# Substitutions at the interface of an antibody Fv and a cyanobacterial nucleotidyl transferase domain protein

The starting design was an antibody Fv that lay across a largely helical face of its target, a polymerase nucleotidyl transferase domain-containing protein from Cyanobacteriota. All structures and binding effects described here were predicted by computation, not measured.

Target: MMKNINEIRQVLSLQKQSLCENYQITEIGIFGSYARGEETEASDIDILVDYETAPTFIMLVELRDYLSQLFGLKVDIVTKNGLKPRIRDRVLSEAIYI

Starting design: VH: EVQLVQSGAEVKKPGASVKVSCKASGYNITYVIIHWVRQAPGQGLEWIGGILPFMDNTIYRRKFQGRVTMTADTSTSTVYMELSSLRSEDTAVYYCARGFPPPLSYWGQGTLVTVSS VL: DVQVTQSPSSLSASVGDRVTITCRSSQSLSRSPARFYLSWYLHKPGKAPQLLIYEVSKRASGVPDRFSGSGSGTDFTLTISSLQPEDFATYYCMQFDRLRATFGQGTKVEIK

Predicted starting complex, target first:
Amino acid sequence: MMKNINEIRQVLSLQKQSLCENYQITEIGIFGSYARGEETEASDIDILVDYETAPTFIMLVELRDYLSQLFGLKVDIVTKNGLKPRIRDRVLSEAIYI
Amino acid sequence: EVQLVQSGAEVKKPGASVKVSCKASGYNITYVIIHWVRQAPGQGLEWIGGILPFMDNTIYRRKFQGRVTMTADTSTSTVYMELSSLRSEDTAVYYCARGFPPPLSYWGQGTLVTVSS
Amino acid sequence: DVQVTQSPSSLSASVGDRVTITCRSSQSLSRSPARFYLSWYLHKPGKAPQLLIYEVSKRASGVPDRFSGSGSGTDFTLTISSLQPEDFATYYCMQFDRLRATFGQGTKVEIK
Repeated sequence: MMKNINEIRQVLSLQKQSLCENYQITEIGIFGSYARGEETEASDIDILVDYETAPTFIMLVELRDYLSQLFGLKVDIVTKNGLKPRIRDRVLSEAIYI
Repeated sequence: EVQLVQSGAEVKKPGASVKVSCKASGYNITYVIIHWVRQAPGQGLEWIGGILPFMDNTIYRRKFQGRVTMTADTSTSTVYMELSSLRSEDTAVYYCARGFPPPLSYWGQGTLVTVSS
Repeated sequence: DVQVTQSPSSLSASVGDRVTITCRSSQSLSRSPARFYLSWYLHKPGKAPQLLIYEVSKRASGVPDRFSGSGSGTDFTLTISSLQPEDFATYYCMQFDRLRATFGQGTKVEIK
């Protein structure tokens, strides 16, 4: 069955508290093709995170790898501070937070 | 109330296959990983693998790769573990358990699989 | 691959004793949040295993406060502050790393 944003949200929602505590983040959202309803079977899952105290680069790499393994799809992690100015407003407006 | 109810005991001959079921009630298993763990007589707990049902995504311990297949039927809230090419060493109690979070938090009652000539 | 080694393999103790079981991982858990998923389980014959402690030191729901966990790096402990008759069981540590579980060999606690 094709995965959609609602199913990805359910998985993330169950893990949200543990992920936030363990990876030093305060917000998790989905953006990109899944947020726009444009995903295909091979689409990457784009995850937006925020924090009060920045997680280390290694923590973010491990979060990406964990979620990629969990979903069996490529996952990209972007921080709010890491958004390029040109796309920032679009990403923030389309993001669906968990 | 979270409950995992497994299928009944099985007796098999070497070389056969066994398929054990694990049915969940009290929550939707579609979005959590269900793990399988076994304990052979006189031995400790041994992890076999796990499945995330909504993705049909599986992770197997290398020792079992090629002999184990895990599947799910989300419409019945049931996961299955099939172990093929059975040997006497596969005699064990097989458990399903709800994965993260927290890992292996709720366990089924266990299914005894006996492999004998 | 991560290896998880428990000690002792068995022990005998009296009701009221303080019992300590140790667990050593072949890889340090201090650098990665995913590696903080060290858990402890109680297992009695004829029953399903029961989660006692998760994330090194968090007590699972309904678990008495005589059970505590601690540790960091590669070395972790489960402590039972005052052993009760119902605590006769085999105890397992388990490291959960990137969706894979690795159990220790188990520690059988016998009550005199």

Numbering is sequential along each chain. HC and LC mark the binder's heavy and light chains, and residues without a prefix belong to the target.

HC Y31, HC F54, HC F100 and HC P101 lined the target helix from E7 to S18. HC M55 rested against K3, F71 and L73, while HC N57 hydrogen-bonded to the backbone of Q69 and L70. The light chain covered E21 to Y23 and reached Y66, Q69 and L70 through LC L99. Each round modified the best design so far, the incumbent, and was compared with it.

## Round 1

HC F54Y, HC P101H and LC P33T made three nonpolar side chains more polar. HC F54 had touched K3, E7 and V11; HC P101, L14 and Q15; and LC P33, N22, Y23 and M59. The variant scored far below the starting design and could not be placed reliably on the target. Losing two prolines may have loosened the loops.

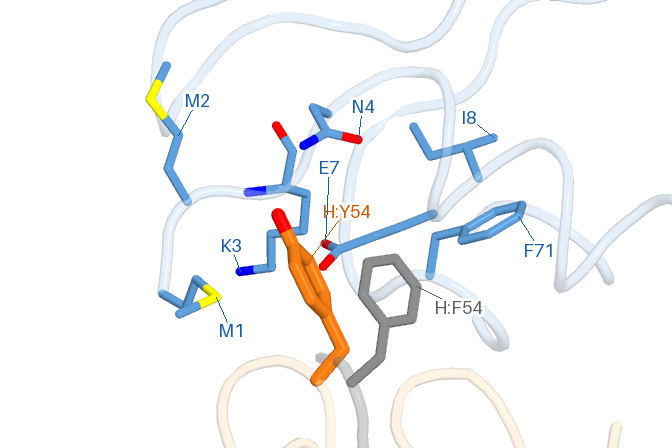
HC F54Y overlaid on the earlier pose near K3 and E7, with the old side chain gray, the new one orange and target residues blue. These views use one predicted model apiece and draw its polar contacts as dashes; some don't hold up in repeat predictions, and the text doesn't count them.

## Round 2

HC P101S replaced the proline against L14 and Q15, while LC Y37D and LC R98E replaced hydrogen-bonding partners of N22 and Q69, respectively. Computed binding fell sharply, and no dependable pose emerged. The added carboxylates may have been repelled by a surface already bearing E21 and E62.

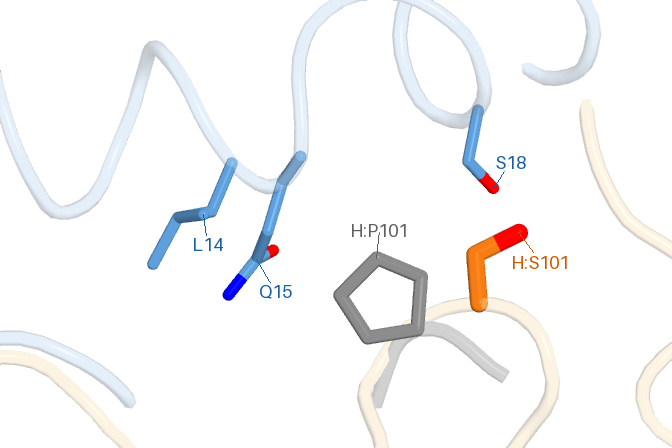
HC P101S overlaid on the earlier pose beside L14, Q15 and S18.

## Round 3

LC S32P, LC Y37R and LC R98Y were combined. The serine had only grazed E62, the tyrosine had hydrogen-bonded to N22, and the arginine had made a backbone hydrogen bond with Q69. The result was a predicted gain, and all three entered the incumbent.

LC P32 now rested on M59, and LC Y98 lay against Y23 and Y66 while hydrogen-bonding to N22. LC R37 had no stable partner in this model, and the contacts of HC F54 with V11 and HC I59 with Q69 lapsed. Added nonpolar packing and a stiffer loop plausibly outweighed those losses, although no substitution was tested alone.

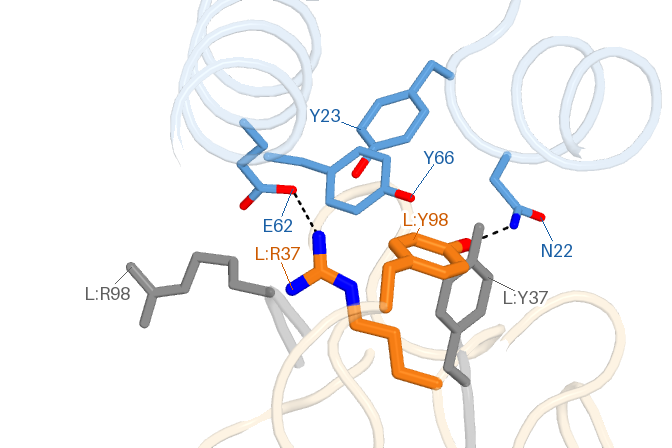
LC R98Y and LC Y37R near N22, Y23, E62 and Y66, with the old binder overlaid on the new pose.

## Round 4

HC N57K exchanged the amide bonded to the Q69 and L70 backbone, and HC P101A removed the ring touching L14. The pair was computed to be strongly unfavorable, leaving the binding mode uncertain. Lysine, longer and unable to accept a side-chain hydrogen bond, probably could not reproduce the asparagine's geometry.

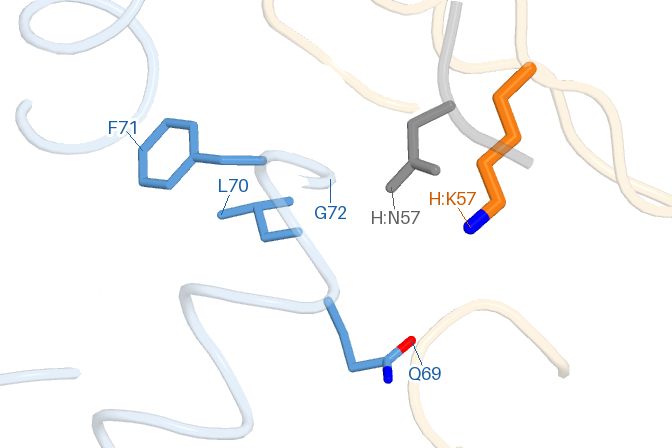
HC N57K beside target residues Q69 to G72.

## Round 5

HC F54Y, HC N57K and LC P32F altered, in turn, the ring against M1, K3 and E7, the amide bonded to Q69 and L70, and the proline on M59. A large predicted loss followed. Without a credible pose, disrupted hydrogen bonds could not be distinguished from added bulk as the cause.

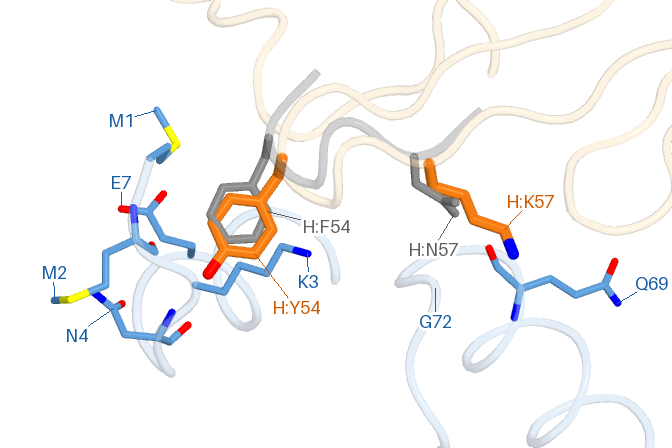
HC F54Y and HC N57K overlaid on the earlier pose near K3, E7, Q69 and G72.

## Round 6

HC Y31L replaced the ring covering E7, Q10 and V11. It came with LC E55I, which removed a negative charge near E21, and LC D97K, at a marginal contact with Y66. Computed binding dropped steeply, and the complex was poorly defined. Any relief of repulsion was apparently outweighed, perhaps by lost aromatic packing.

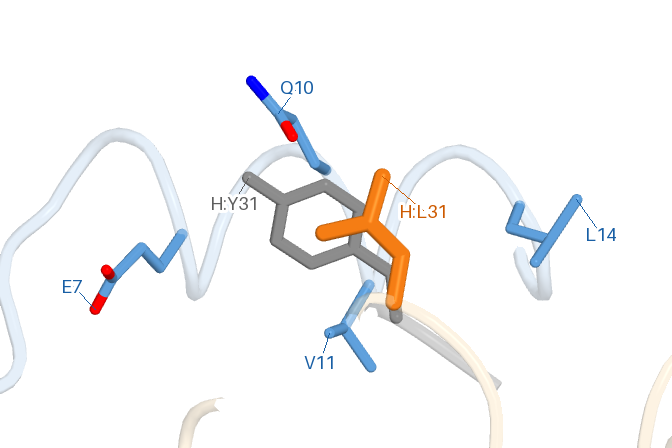
HC Y31L beside E7, Q10, V11 and L14.

## Round 7

HC F100V and HC P101A shrank neighboring side chains, the first lying on Q15 and S18 and the second on L14. This variant scored far below the incumbent. The valine kept only Q15, and the alanine merely brushed S18. New contacts of HC L52 with V11 and HC F54 with V11 and F71 did not compensate, suggesting that coverage of L14 to S18 mattered more.

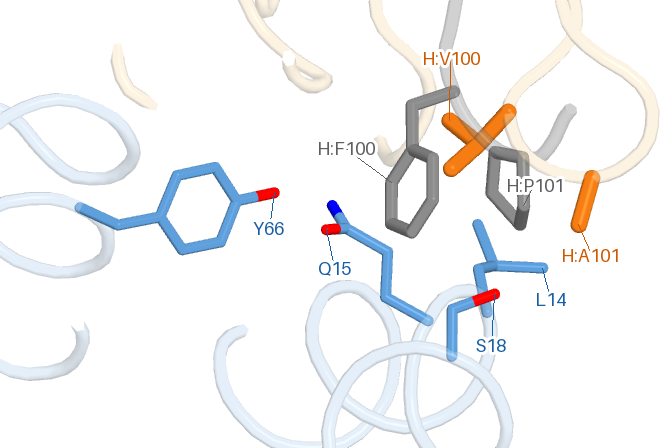
HC F100V and HC P101A with L14, Q15, S18 and Y66.

## Round 8

HC M55Y, HC N57K and HC F100L changed the methionine against K3, F71 and L73, the asparagine bonded to Q69 and L70, and the phenylalanine on Q15 and S18. The predicted loss was large, with no trustworthy pose. A rigid tyrosine may have fitted poorly where flexible methionine had lain, though the other substitutions could equally have been responsible.

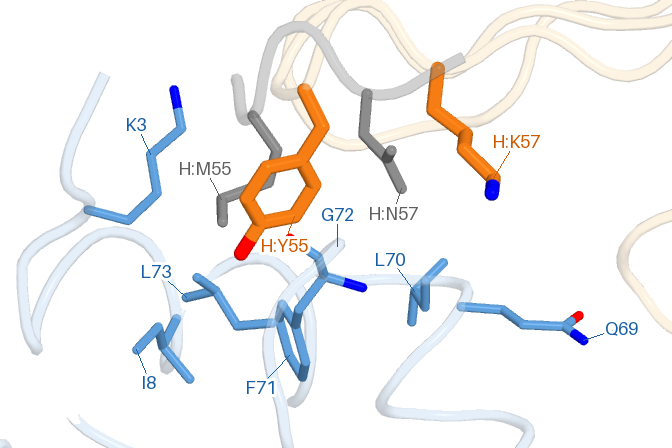
HC M55Y and HC N57K near K3 and target residues Q69 to L73.

## Round 9

HC N28T altered a residue with no lasting target contact, and HC I33V shortened one that touched L70. Computed binding went up, and both substitutions were carried forward.

HC T28 remained free of steady contacts, HC V33 scarcely reached L70, and HC N57 gained packing against F71. The smaller valine may have let the neighboring loop settle, but the contacts did not clearly explain the gain.

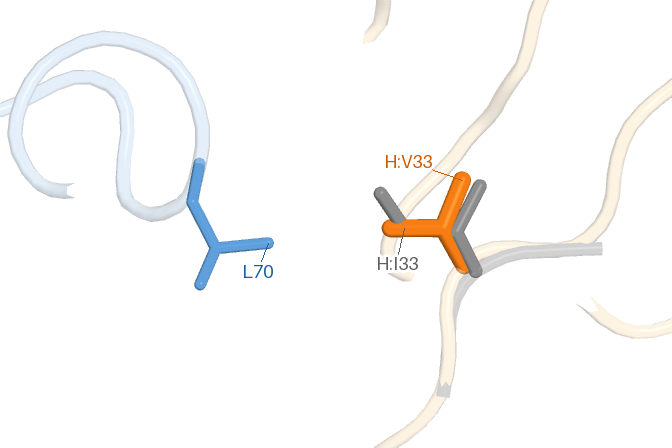
HC I33V beside L70.

## Round 10

HC F54Y, HC F100L and LC Y98L modified three aromatic contacts: the first with K3 and E7, the second with Q15 and S18, and the third, in this incumbent, with E62, D65 and Y66. Together they were computed to be highly unfavorable, and no reliable placement was found. The leucines possibly covered the helices less well than flat rings had.

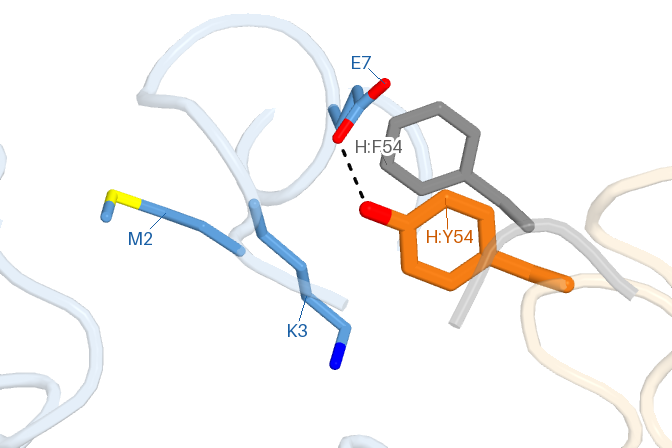
HC F54Y near M2, K3 and E7.

## Round 11

HC Y31W and HC P101L introduced larger side chains. The tyrosine had covered E7, Q10 and V11 and hydrogen-bonded to E7, while the proline had touched L14 and Q15. Computed binding went down markedly.

Tryptophan reached L14 but lost the hydrogen bond, and leucine shifted to S18. HC M55 and LC L99 gained backbone hydrogen bonds, whereas HC F54 left K3, HC F100 left S18, and the incumbent's salt bridge between LC R37 and E62 broke. The extra bulk probably displaced the wider interface.

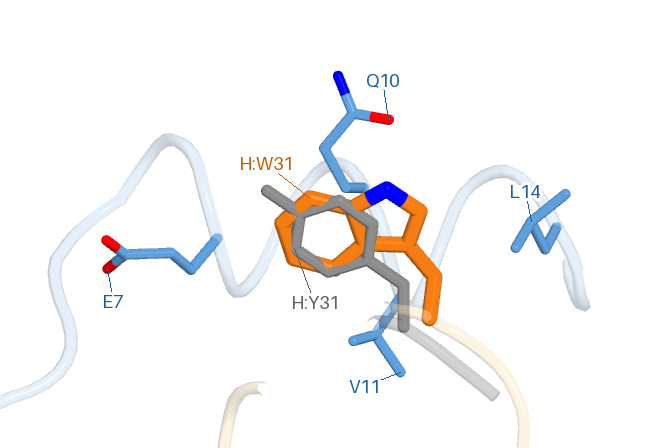
HC Y31W against E7, Q10, V11 and L14.

## Round 12

HC Y31K and HC F54H replaced two rings touching E7, the former also contacting Q10 and V11 and the latter K3. The design scored far below the incumbent and lacked a well-defined pose. Any attraction between lysine and E7 seemingly could not replace the nonpolar surface removed.

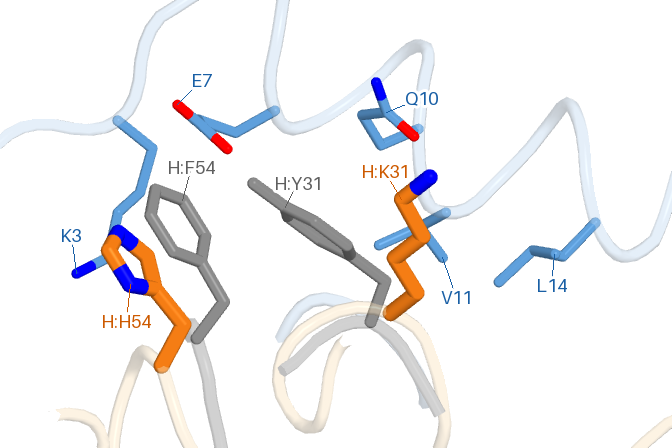
HC F54H and HC Y31K overlaid on the earlier pose near K3, E7, Q10 and V11.

## Round 13

HC F100W enlarged the ring on Q15 and S18. LC R35Y replaced an arginine skimming E21 and N22, and LC R100H one skimming Q69. The combination brought a large predicted loss. Tryptophan kept both contacts and added L19 and Y66, LC Y35 had no steady partner, and LC H100 still grazed Q69. These contacts left the loss unexplained.

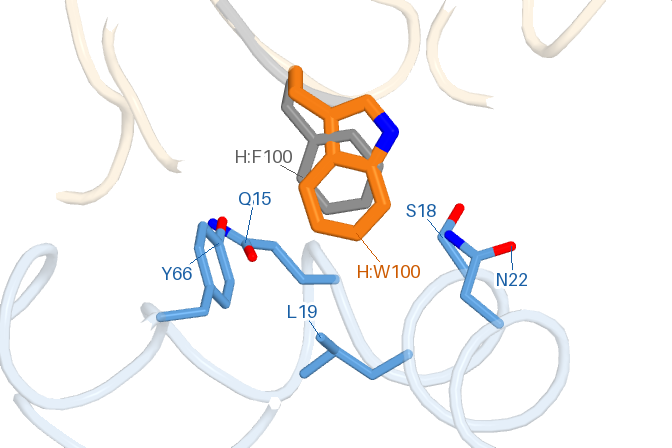
HC F100W among Q15, S18, L19, N22 and Y66.

## Round 14

HC F100V removed the ring from Q15 and S18, and LC K58N removed the charge paired with E21. Computed binding declined steeply. Neither new residue held a target contact, HC P101 left L14 and Q15, and HC Y31 lost its hydrogen bond to E7. Removing both supports likely loosened the hold along the helix.

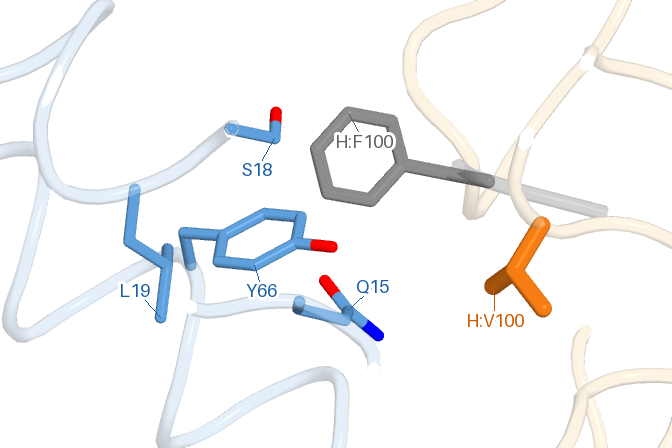
HC F100V near Q15, S18, L19 and Y66.

## Round 15

LC K58E reversed the charge that formed a salt bridge with E21, and LC R100N changed a residue in faint contact with Q69. The pair was computed to be very unfavorable. LC E58 found no stable partner, LC N100 stayed marginal, and HC N57 lost its packing on F71. Turning attraction to E21 into repulsion was the simplest explanation, although the arginine's removal may have contributed.

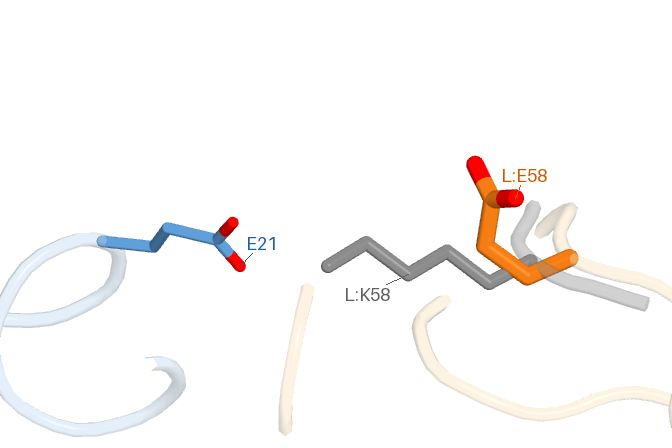
LC K58E beside E21.

## Round 16

HC M55Y, HC N57K and HC P101A changed the residues meeting K3, F71 and L73; Q69 to F71; and L14 and Q15, respectively. The variant scored far below the incumbent, with a pose too uncertain to interpret. Disturbing two contact loops at once probably left the heavy chain poorly anchored.

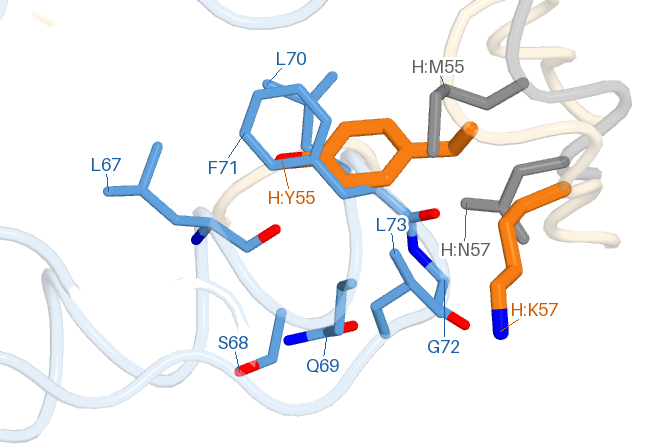
HC M55Y and HC N57K overlaid on the earlier pose along target residues L67 to L73.

## The final design and the target's preferences

The best design was that of round 9, carrying HC N28T, HC I33V, LC S32P, LC Y37R and LC R98Y. Its computed binding was far above that of the start, and its interface was predicted with moderate confidence.

Final design: VH: EVQLVQSGAEVKKPGASVKVSCKASGYTITYVVIHWVRQAPGQGLEWIGGILPFMDNTIYRRKFQGRVTMTADTSTSTVYMELSSLRSEDTAVYYCARGFPPPLSYWGQGTLVTVSS VL: DVQVTQSPSSLSASVGDRVTITCRSSQSLSRPPARFRLSWYLHKPGKAPQLLIYEVSKRASGVPDRFSGSGSGTDFTLTISSLQPEDFATYYCMQFDYLRATFGQGTKVEIK

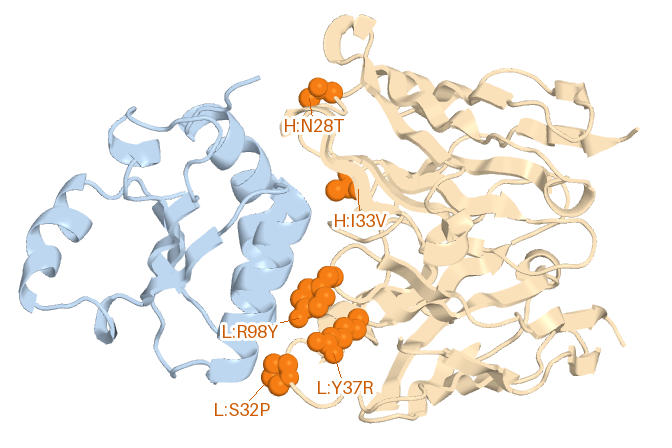
The final complex, with the target pale blue, the binder pale orange and side chains differing from the start as orange spheres.

Because substitutions always came in groups, preferences at single positions remained inferences. Along the target's first helix, the predictions favored tyrosine at HC 31 to cover Q10 and V11 and hydrogen-bond to E7, phenylalanine at HC 54 against K3 and E7, and phenylalanine followed by proline at HC 100 and HC 101 over L14, Q15 and S18. Around Q69 to L73, they favored flexible, nonpolar methionine at HC 55 and a short, backbone-binding amide at HC 57.

On the light chain, the favored design placed proline at LC 32 on M59, and tyrosine at LC 98 and leucine at LC 99 around Y66. Positive charges met the acidic residues, with LC K58 pairing with E21, and LC R31 and LC R37 with E62.

The predictions argued against combinations that resized the side chains at HC 31, HC 100 or HC 101, made HC 54 more polar, put tyrosine at HC 55 or lysine at HC 57, or added acidic light-chain residues facing the target.